The binder, an antibody Fv, covered a mostly helical surface, rich in acidic and aromatic side chains, on an RNA polymerase sigma-70 region 2 domain-containing protein from Bacteroidales. Binding was never measured, and every structure and outcome here is a computed prediction.

Target sequence: MNSYSDIKQFNELFNEYYERIVRFAKSYVRDLAVAEDFASEAFAAFWENRAILSDETNPRAYILTIVKNNSVLYL

Starting design: VH: EVQLVESGGGLVQPGGSLRLSCAASGFTIFFFRIHWVRQAPGKGLEWVASILPASGSTYYADSVKGRFTISADTSKNTAYLQMNSLRAEDTAVYYCARRNYFGPNSYQYWGQGTLVTVSS VL: DIQMTQSPSSLSASVGDRVTITCRASQSIYSALAWYQQKPGKAPKLLIYSASNLASGVPSRFSGSRSGTDFTLTISSLQPEDFATYYCQQYFSYPYTFGQGTKVEIK

Predicted structure:
């Protein structure tokens, strides 16, 4: 079971990485609000799929991949 | 099932105030930007404001800046639009909406709208 | 602000016709454009996002395309239920802005 299935651990991940993920998204898009949305939606996707992700899943890499894919679709 | 339900519309005099509510169910608003979009009778759509509850980030149309305040209460899963110093041109149906979640199940959700009439 | 100029403002067409509605952005918005359908008394319904992607549950007769700052919504074979007003919207940057709308009337 993924260690981030706990809401407390997920909230710690969010608080630690959210701003970094926004800056990563901003490297693809100009609008800060769009970058924030991509970051937040990527965390939502991680949270929603948490039960099926393996313990070996790197949460940051998973979230960054979603942001990159959505940014490419946007552009 | 994702739903958004607006409430709080009504008749108000110029200079008055109203607070609109956008109650969400079927998802948490924490991760998703909630928008207010309005439509004056017989007219087109106008974006008004947005909030991302996760960050507290807000944006406003110039036409409402300084008069309207968007907020969210995650514990009630509800967004609000506080409208002050109302003018006749604010008369409209007000919709709340959640932006698309990109991917295979891309949806955009809208409420039914709530009518605000600003008249003497 | 990015202005969205939509044309035509209205049109009449017969069932089965191919209908094309255009929208031009006043500056580059890449593919950050959505198309909406709105029927009288109803909230708008998303048809197309990212200029060309069909939203879930939308019939395949709807399609979108982009050429630079020009965007097109096409209905390949107009149906009676397509009587509505159509709006484009840019979501590239704030303030988000809509085109003025195109009313499609079925003959």

Numbering is sequential along each chain. Binder residues are labelled heavy or light, and all others belong to the target.

At the start, heavy Phe31 lay among Phe10, Phe14, Phe43 and Ala44, while heavy Arg33 formed salt bridges with Glu36 and Asp37.

## Variant 1

Heavy Ser57→Asn + heavy Tyr59→Arg + heavy Tyr101→Trp scored below the starting design. Heavy Asn57 lost serine's hydrogen bond to Glu36, and heavy Arg59 traded contact with Ala33 for a salt bridge to Asp31. Heavy Trp101 only grazed Glu41, whereas tyrosine had rested against Glu41 and Ala45. The new charge pair apparently could not offset these losses.

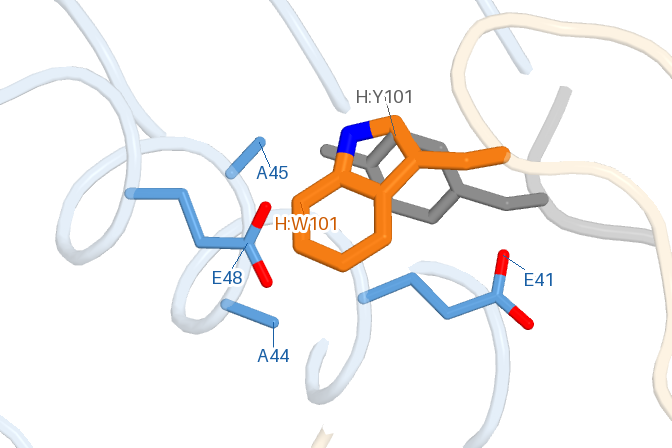
Heavy Tyr101→Trp near Glu41 and Ala45, with the old side chain gray, the new one orange and target residues blue. Dashes in these pictures mark polar contacts in a single prediction; the text follows the consensus of the predictions, so the two can differ.

## Variant 2

The predicted effect of heavy Tyr101→Phe + light Phe92→Tyr was positive, making this the running best. Without its hydroxyl, the ring at heavy 101 reached Ala44 as well as Glu41 and Ala45, plausibly suiting the nonpolar alanines. Light Tyr92 kept the existing contacts with Tyr74. Backbone hydrogen bonds appeared from heavy Phe102 to Glu41 and from light Tyr91 to Tyr74. Neither mutation was tested alone.

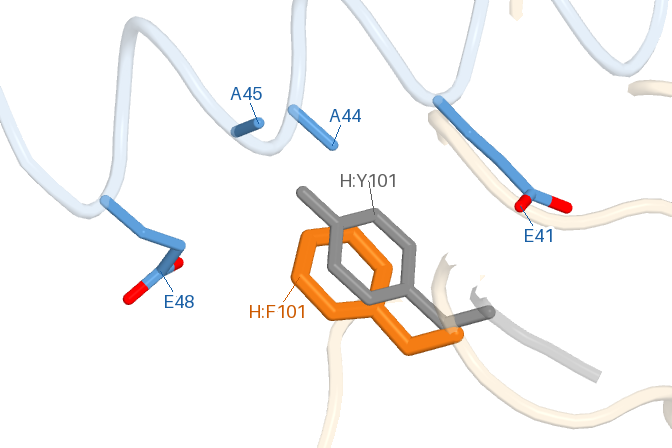
Heavy Tyr101→Phe beside Glu41, Ala44 and Ala45.

## Variant 3

Heavy Leu52→Asn + heavy Phe102→Gly scored far below the running best. Heavy Asn52 replaced leucine's packing against Glu36 and Ser40 with hydrogen bonds to Asp37 and Ser40. In CDR-H3, heavy Gly102 lost the Ala45 contact and the backbone bond to Glu41. The added polar contacts seemingly did not compensate.

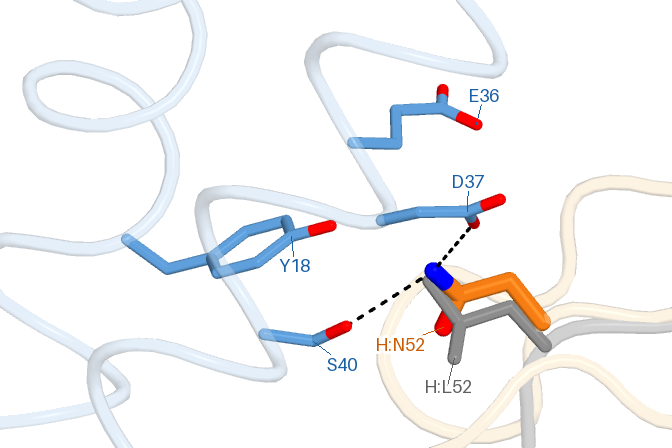
Heavy Leu52→Asn near Glu36, Asp37 and Ser40.

## Variant 4

For heavy Arg99→Lys + heavy Phe102→Gly, the predicted effect was negative. Lysine preserved the salt bridge to Glu41, and glycine kept the backbone bond there but left Ala45. The missing ring was a likely cost, although heavy Phe31 also lost Trp47 and heavy Tyr59 its hydrogen bond to Glu36.

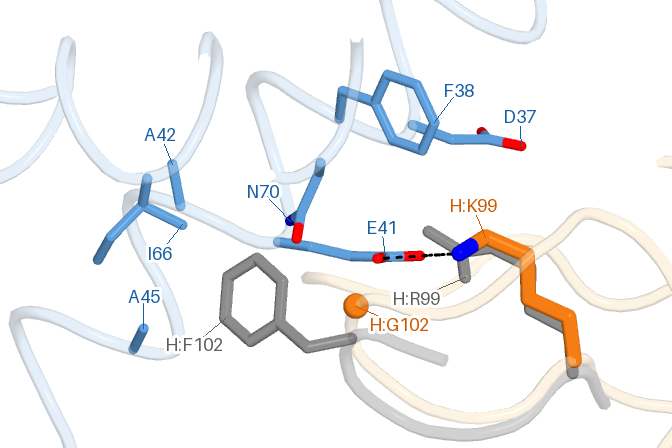
Heavy Arg99→Lys and heavy Phe102→Gly around Phe38, Glu41 and Ala45.

## Variant 5

Heavy Phe102→Thr + light Tyr94→Arg scored below the running best. Light Arg94 retained tyrosine's contacts and added a salt bridge to Asp31, but heavy Thr102 had no lasting hold on the target. Losing its contacts with Glu41 and Ala45 probably outweighed the added charge pair.

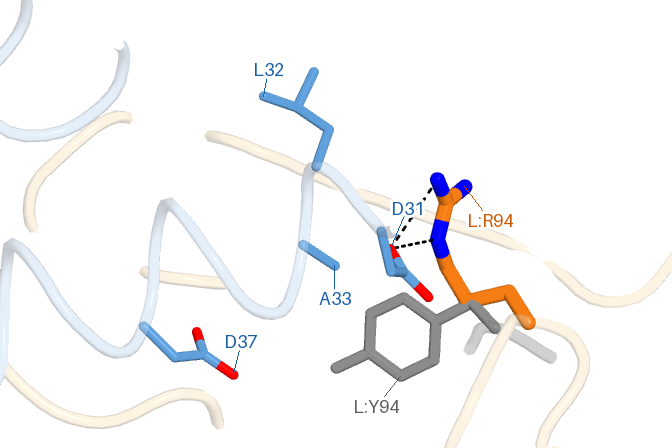
Light Tyr94→Arg beside Asp31 and Ala33.

## Variant 6

Heavy Leu52→Asn + heavy Phe102→Gly + heavy Asn105→Gly had a strongly negative predicted effect. Heavy Asn52 exchanged leucine's packing for a hydrogen bond to Asp37, the backbone bond at heavy 102 moved from Glu41 to Asn70, and heavy Gly105 lost faint contacts with Val34, Phe38 and Tyr74. The glycines may also have loosened CDR-H3.

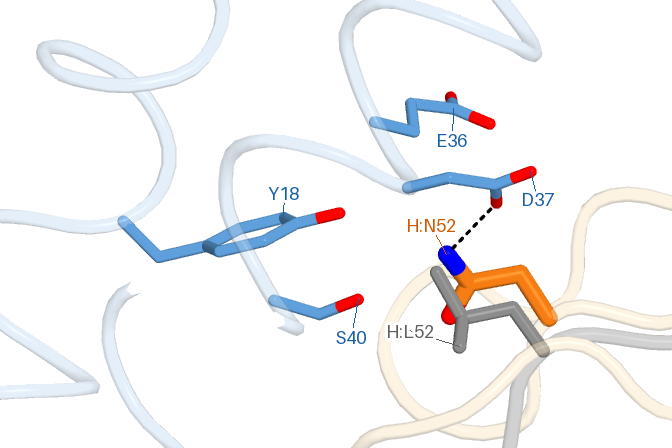
Heavy Leu52→Asn with Tyr18, Glu36, Asp37 and Ser40.

## Variant 7

Heavy Arg99→Lys + light Ala32→Asp + light Tyr94→Met scored above variant 2 and became the running best. Heavy Lys99 kept the Glu41 salt bridge and also lay against Asp37, a reasonable fit for a cation in this acidic stretch. Light Asp32 and light Met94 only skimmed Tyr74 and Ala33, respectively, where their predecessors had sat closely. Light Tyr96 took over hydrogen bonding to Asp31 from light 94.

Heavy Phe101 withdrew from Ala44 and Ala45, while heavy Phe102 left Ala45 and now nestled among Phe38, Glu41, Ala42, Ile66 and Asn70. That seating might explain the gain, which could not be assigned to any one mutation.

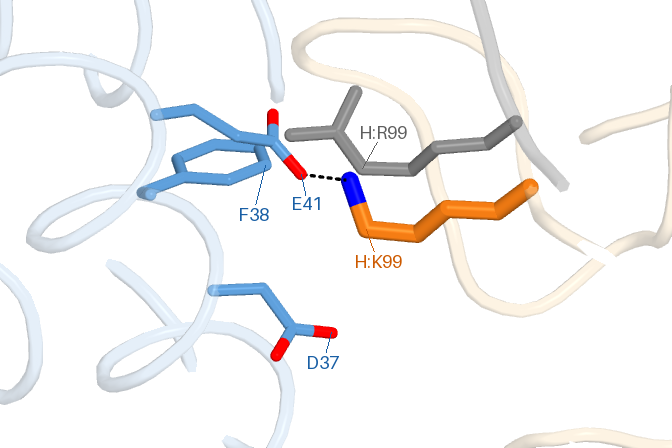
Heavy Arg99→Lys near Asp37, Phe38 and Glu41.

## Variant 8

With heavy Leu52→Asn + heavy Ser106→Glu, the design scored far below the new running best. The binder could not be placed reliably, so its contacts were unreadable. Heavy Ser106 had made no stable contact, but an added negative charge might be unwelcome near this acidic surface.

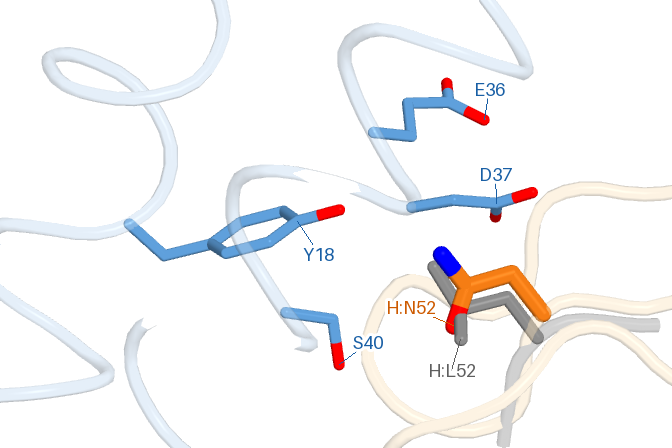
Heavy Leu52→Asn, overlaid on the earlier pose, near Glu36 and Ser40.

## Variant 9

The predicted effect of heavy Arg33→Gly + heavy Ser55→Tyr was strongly negative, and no dependable complex emerged. Glycine removed the charge that had paired with Glu36 and Asp37, while tyrosine added bulk where serine had fitted against Tyr18. Either could have been responsible.

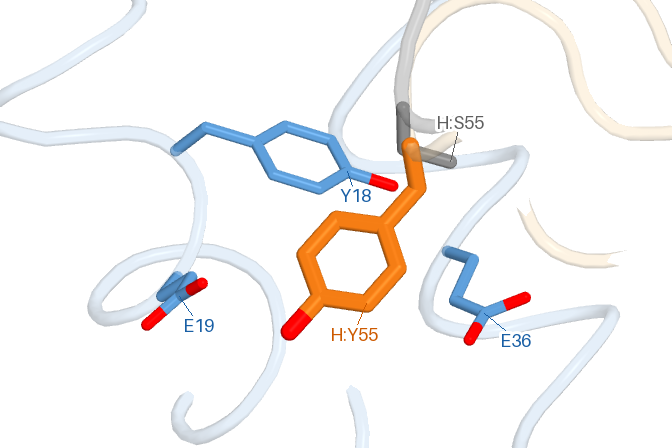
Heavy Ser55→Tyr, overlaid on the earlier pose, near Tyr18, Glu19 and Glu36.

## Variant 10

Heavy Leu52→Asn + heavy Asn100→Gln + heavy Tyr107→Phe scored about level with the running best and was not kept. Replacing leucine's packing, heavy Asn52 hydrogen-bonded to Asp37, Ser40 and the Glu36 backbone. Heavy Gln100 brushed Glu41, and heavy 107 remained without stable contact. Asparagine at heavy 52 was thus tolerable in this setting, perhaps because its amide was well satisfied.

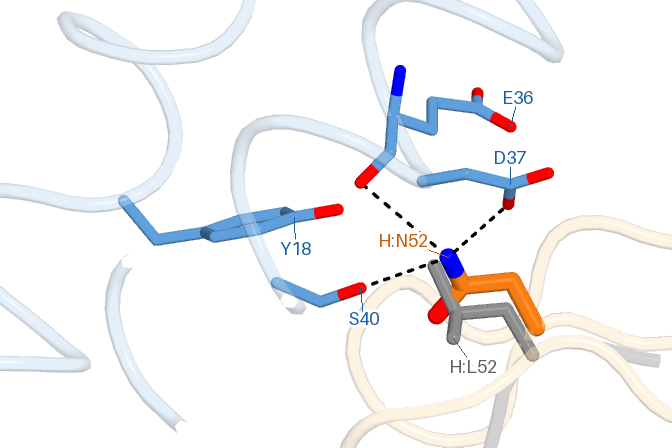
Heavy Leu52→Asn beside Glu36, Asp37 and Ser40.

## Variant 11

Heavy Lys99→Pro + heavy Phe102→Gly + heavy Asn105→Gly scored far below the running best, with the binder's placement uncertain. The mutations removed the lysine paired with Glu41 and the ring seated by Phe38 and Ile66. Proline and glycine may also have reshaped the loop.

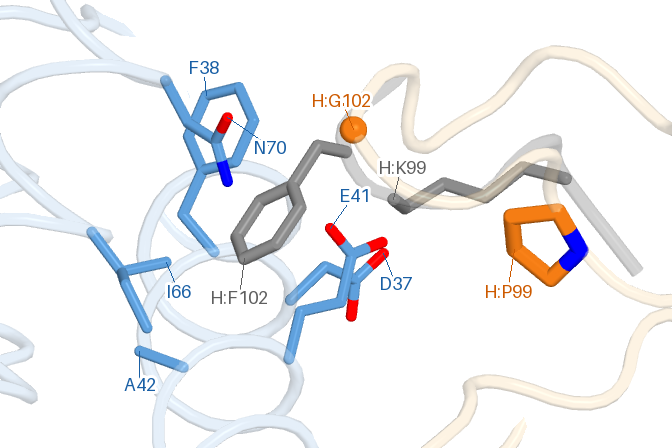
Heavy Lys99→Pro and heavy Phe102→Gly among Asp37, Phe38, Glu41 and Ile66.

## Variant 12

Light Tyr92→Trp + light Tyr96→Pro had a roughly neutral predicted effect and was not carried forward. Light Trp92 turned a glancing contact with Arg30 into close packing and a backbone hydrogen bond, while light Pro96 lost the bond to Asp31. These CDR-L3 changes may have cancelled out.

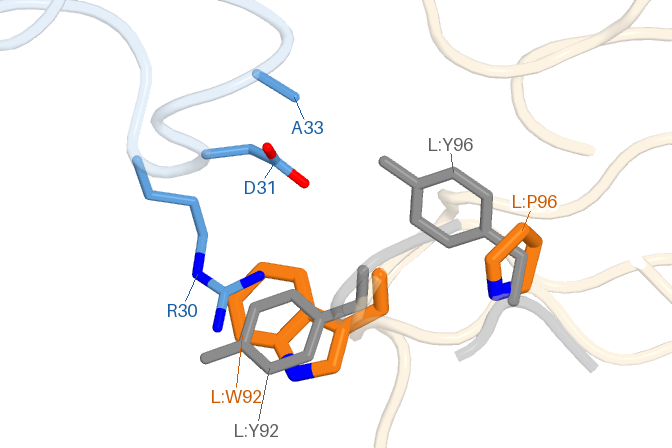
Light Tyr92→Trp and light Tyr96→Pro near Arg30 and Asp31.

## Variant 13

Heavy Pro104→Gly + light Tyr91→Trp + light Tyr92→His scored about even with the running best, which stood. The larger light Trp91 pressed more closely on Tyr74, heavy Gly104 lost proline's faint contact there, and light His92 grazed Asp31 instead of Arg30. This part of the interface appeared permissive.

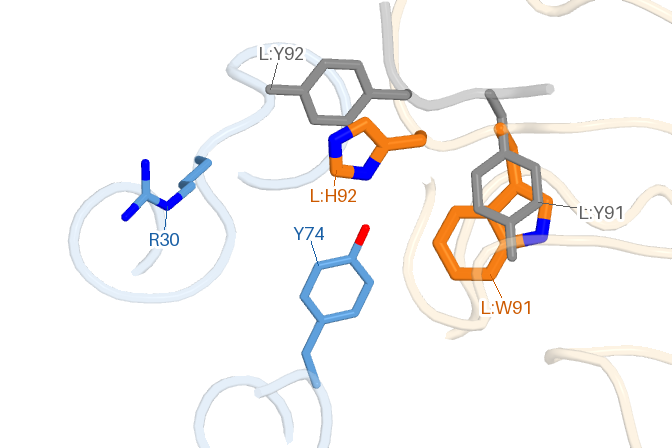
Light Tyr91→Trp and light Tyr92→His near Arg30 and Tyr74.

## Variant 14

For heavy Phe31→Tyr + heavy Tyr59→Met + heavy Phe101→Asp, the predicted effect was strongly negative. Heavy Tyr31 stayed in the aromatic patch, gaining Phe14 but losing Trp47. Heavy Met59 lacked the hydroxyl that had bonded to Glu36 and scarcely reached Ala33. Heavy Asp101 replaced a ring lying against Glu41 with a like charge, suggesting repulsion, though the individual costs were inseparable.

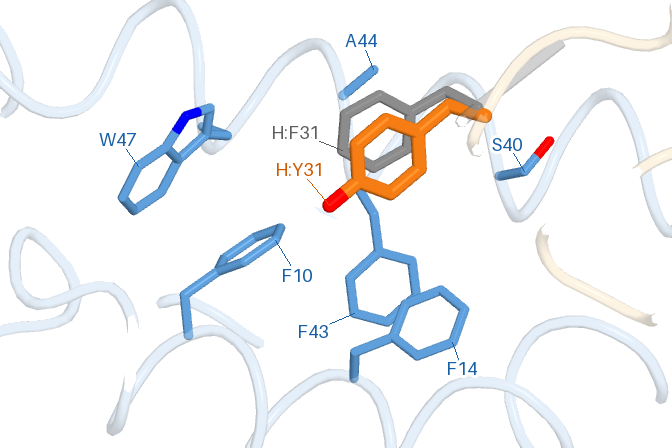
Heavy Phe31→Tyr among Phe10, Phe14, Phe43 and Trp47.

## Variant 15

Heavy Phe30→Tyr + heavy Leu52→Arg + heavy Tyr59→Phe scored far below the running best. No trustworthy pose was available to explain why. Heavy Phe30 had only brushed Ser40. Arginine may have crowded leucine's place by Glu36 and Ser40 despite its favorable charge, and heavy Phe59 had no hydroxyl to offer Glu36.

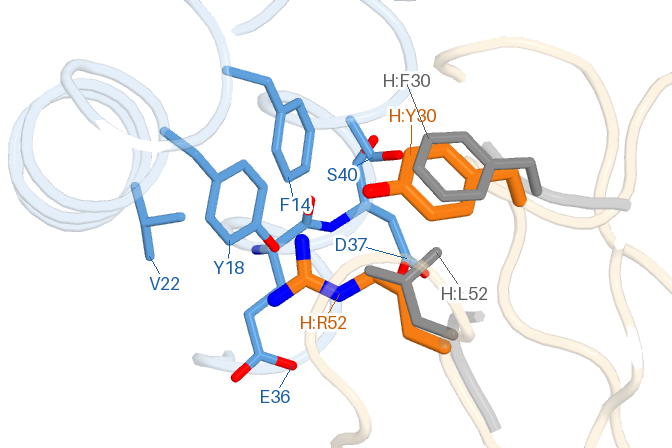
Heavy Phe30→Tyr and heavy Leu52→Arg, overlaid on the earlier pose, near Phe14, Glu36 and Ser40.

## Variant 16

Heavy Phe102→Gly + heavy Gln108→His had a negative predicted effect. Glycine kept the backbone bond to Glu41 but gave up the ring's packing with Phe38, Glu41, Ala42, Ile66 and Asn70, and heavy Tyr59 lost its Glu36 bond. Since neither residue at heavy 108 engaged the target, the missing ring was the likelier cause.

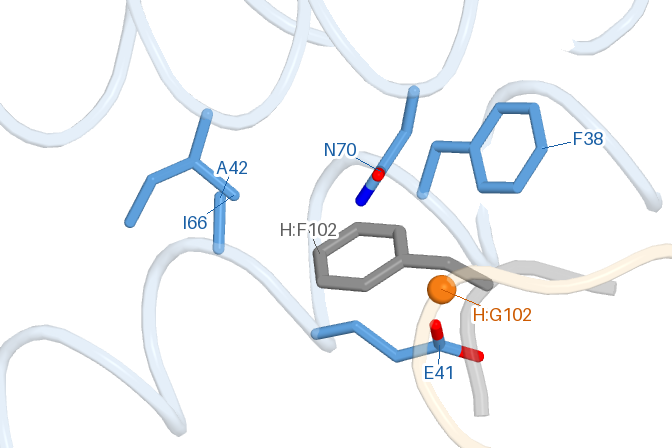
Heavy Phe102→Gly among Phe38, Glu41, Ala42, Ile66 and Asn70.

## The resulting design

Variant 7 was the overall best and scored far above the start, with a confidently predicted interface. It carried heavy Arg99→Lys + heavy Tyr101→Phe + light Ala32→Asp + light Phe92→Tyr + light Tyr94→Met.

Final design: VH: EVQLVESGGGLVQPGGSLRLSCAASGFTIFFFRIHWVRQAPGKGLEWVASILPASGSTYYADSVKGRFTISADTSKNTAYLQMNSLRAEDTAVYYCARKNFFGPNSYQYWGQGTLVTVSS VL: DIQMTQSPSSLSASVGDRVTITCRASQSIYSDLAWYQQKPGKAPKLLIYSASNLASGVPSRFSGSRSGTDFTLTISSLQPEDFATYYCQQYYSMPYTFGQGTKVEIK

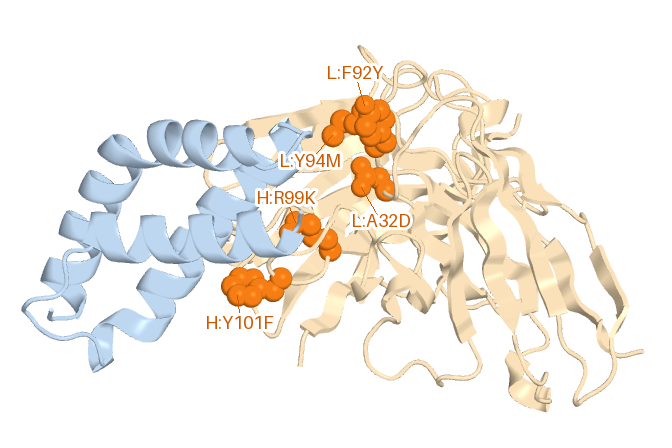
The final complex, with the target pale blue, the binder pale orange and side chains changed from the start as orange spheres.

## What the predictions favored

The predictions favored an interface carried by the heavy chain, with aromatic rings in two nonpolar patches: heavy Phe31 against Phe10, Phe43 and Trp47, and heavy Phe102 against Phe38 and Ile66. The acidic Glu36, Asp37 and Glu41 were met by positive charges at heavy 33 and 99 and hydroxyls at heavy 57 and 59. Phenylalanine suited heavy 101, and leucine was the dependable choice at heavy 52, where asparagine was tolerated in only one combination. The light chain accepted more variety.

The changes to avoid, all inferred from combined mutations, were removing the ring at heavy 102, stripping those charges or hydroxyls, and adding acidic residues to CDR-H3. A new salt bridge to Asp31 did not rescue designs that gave up heavy-chain contacts along the helix.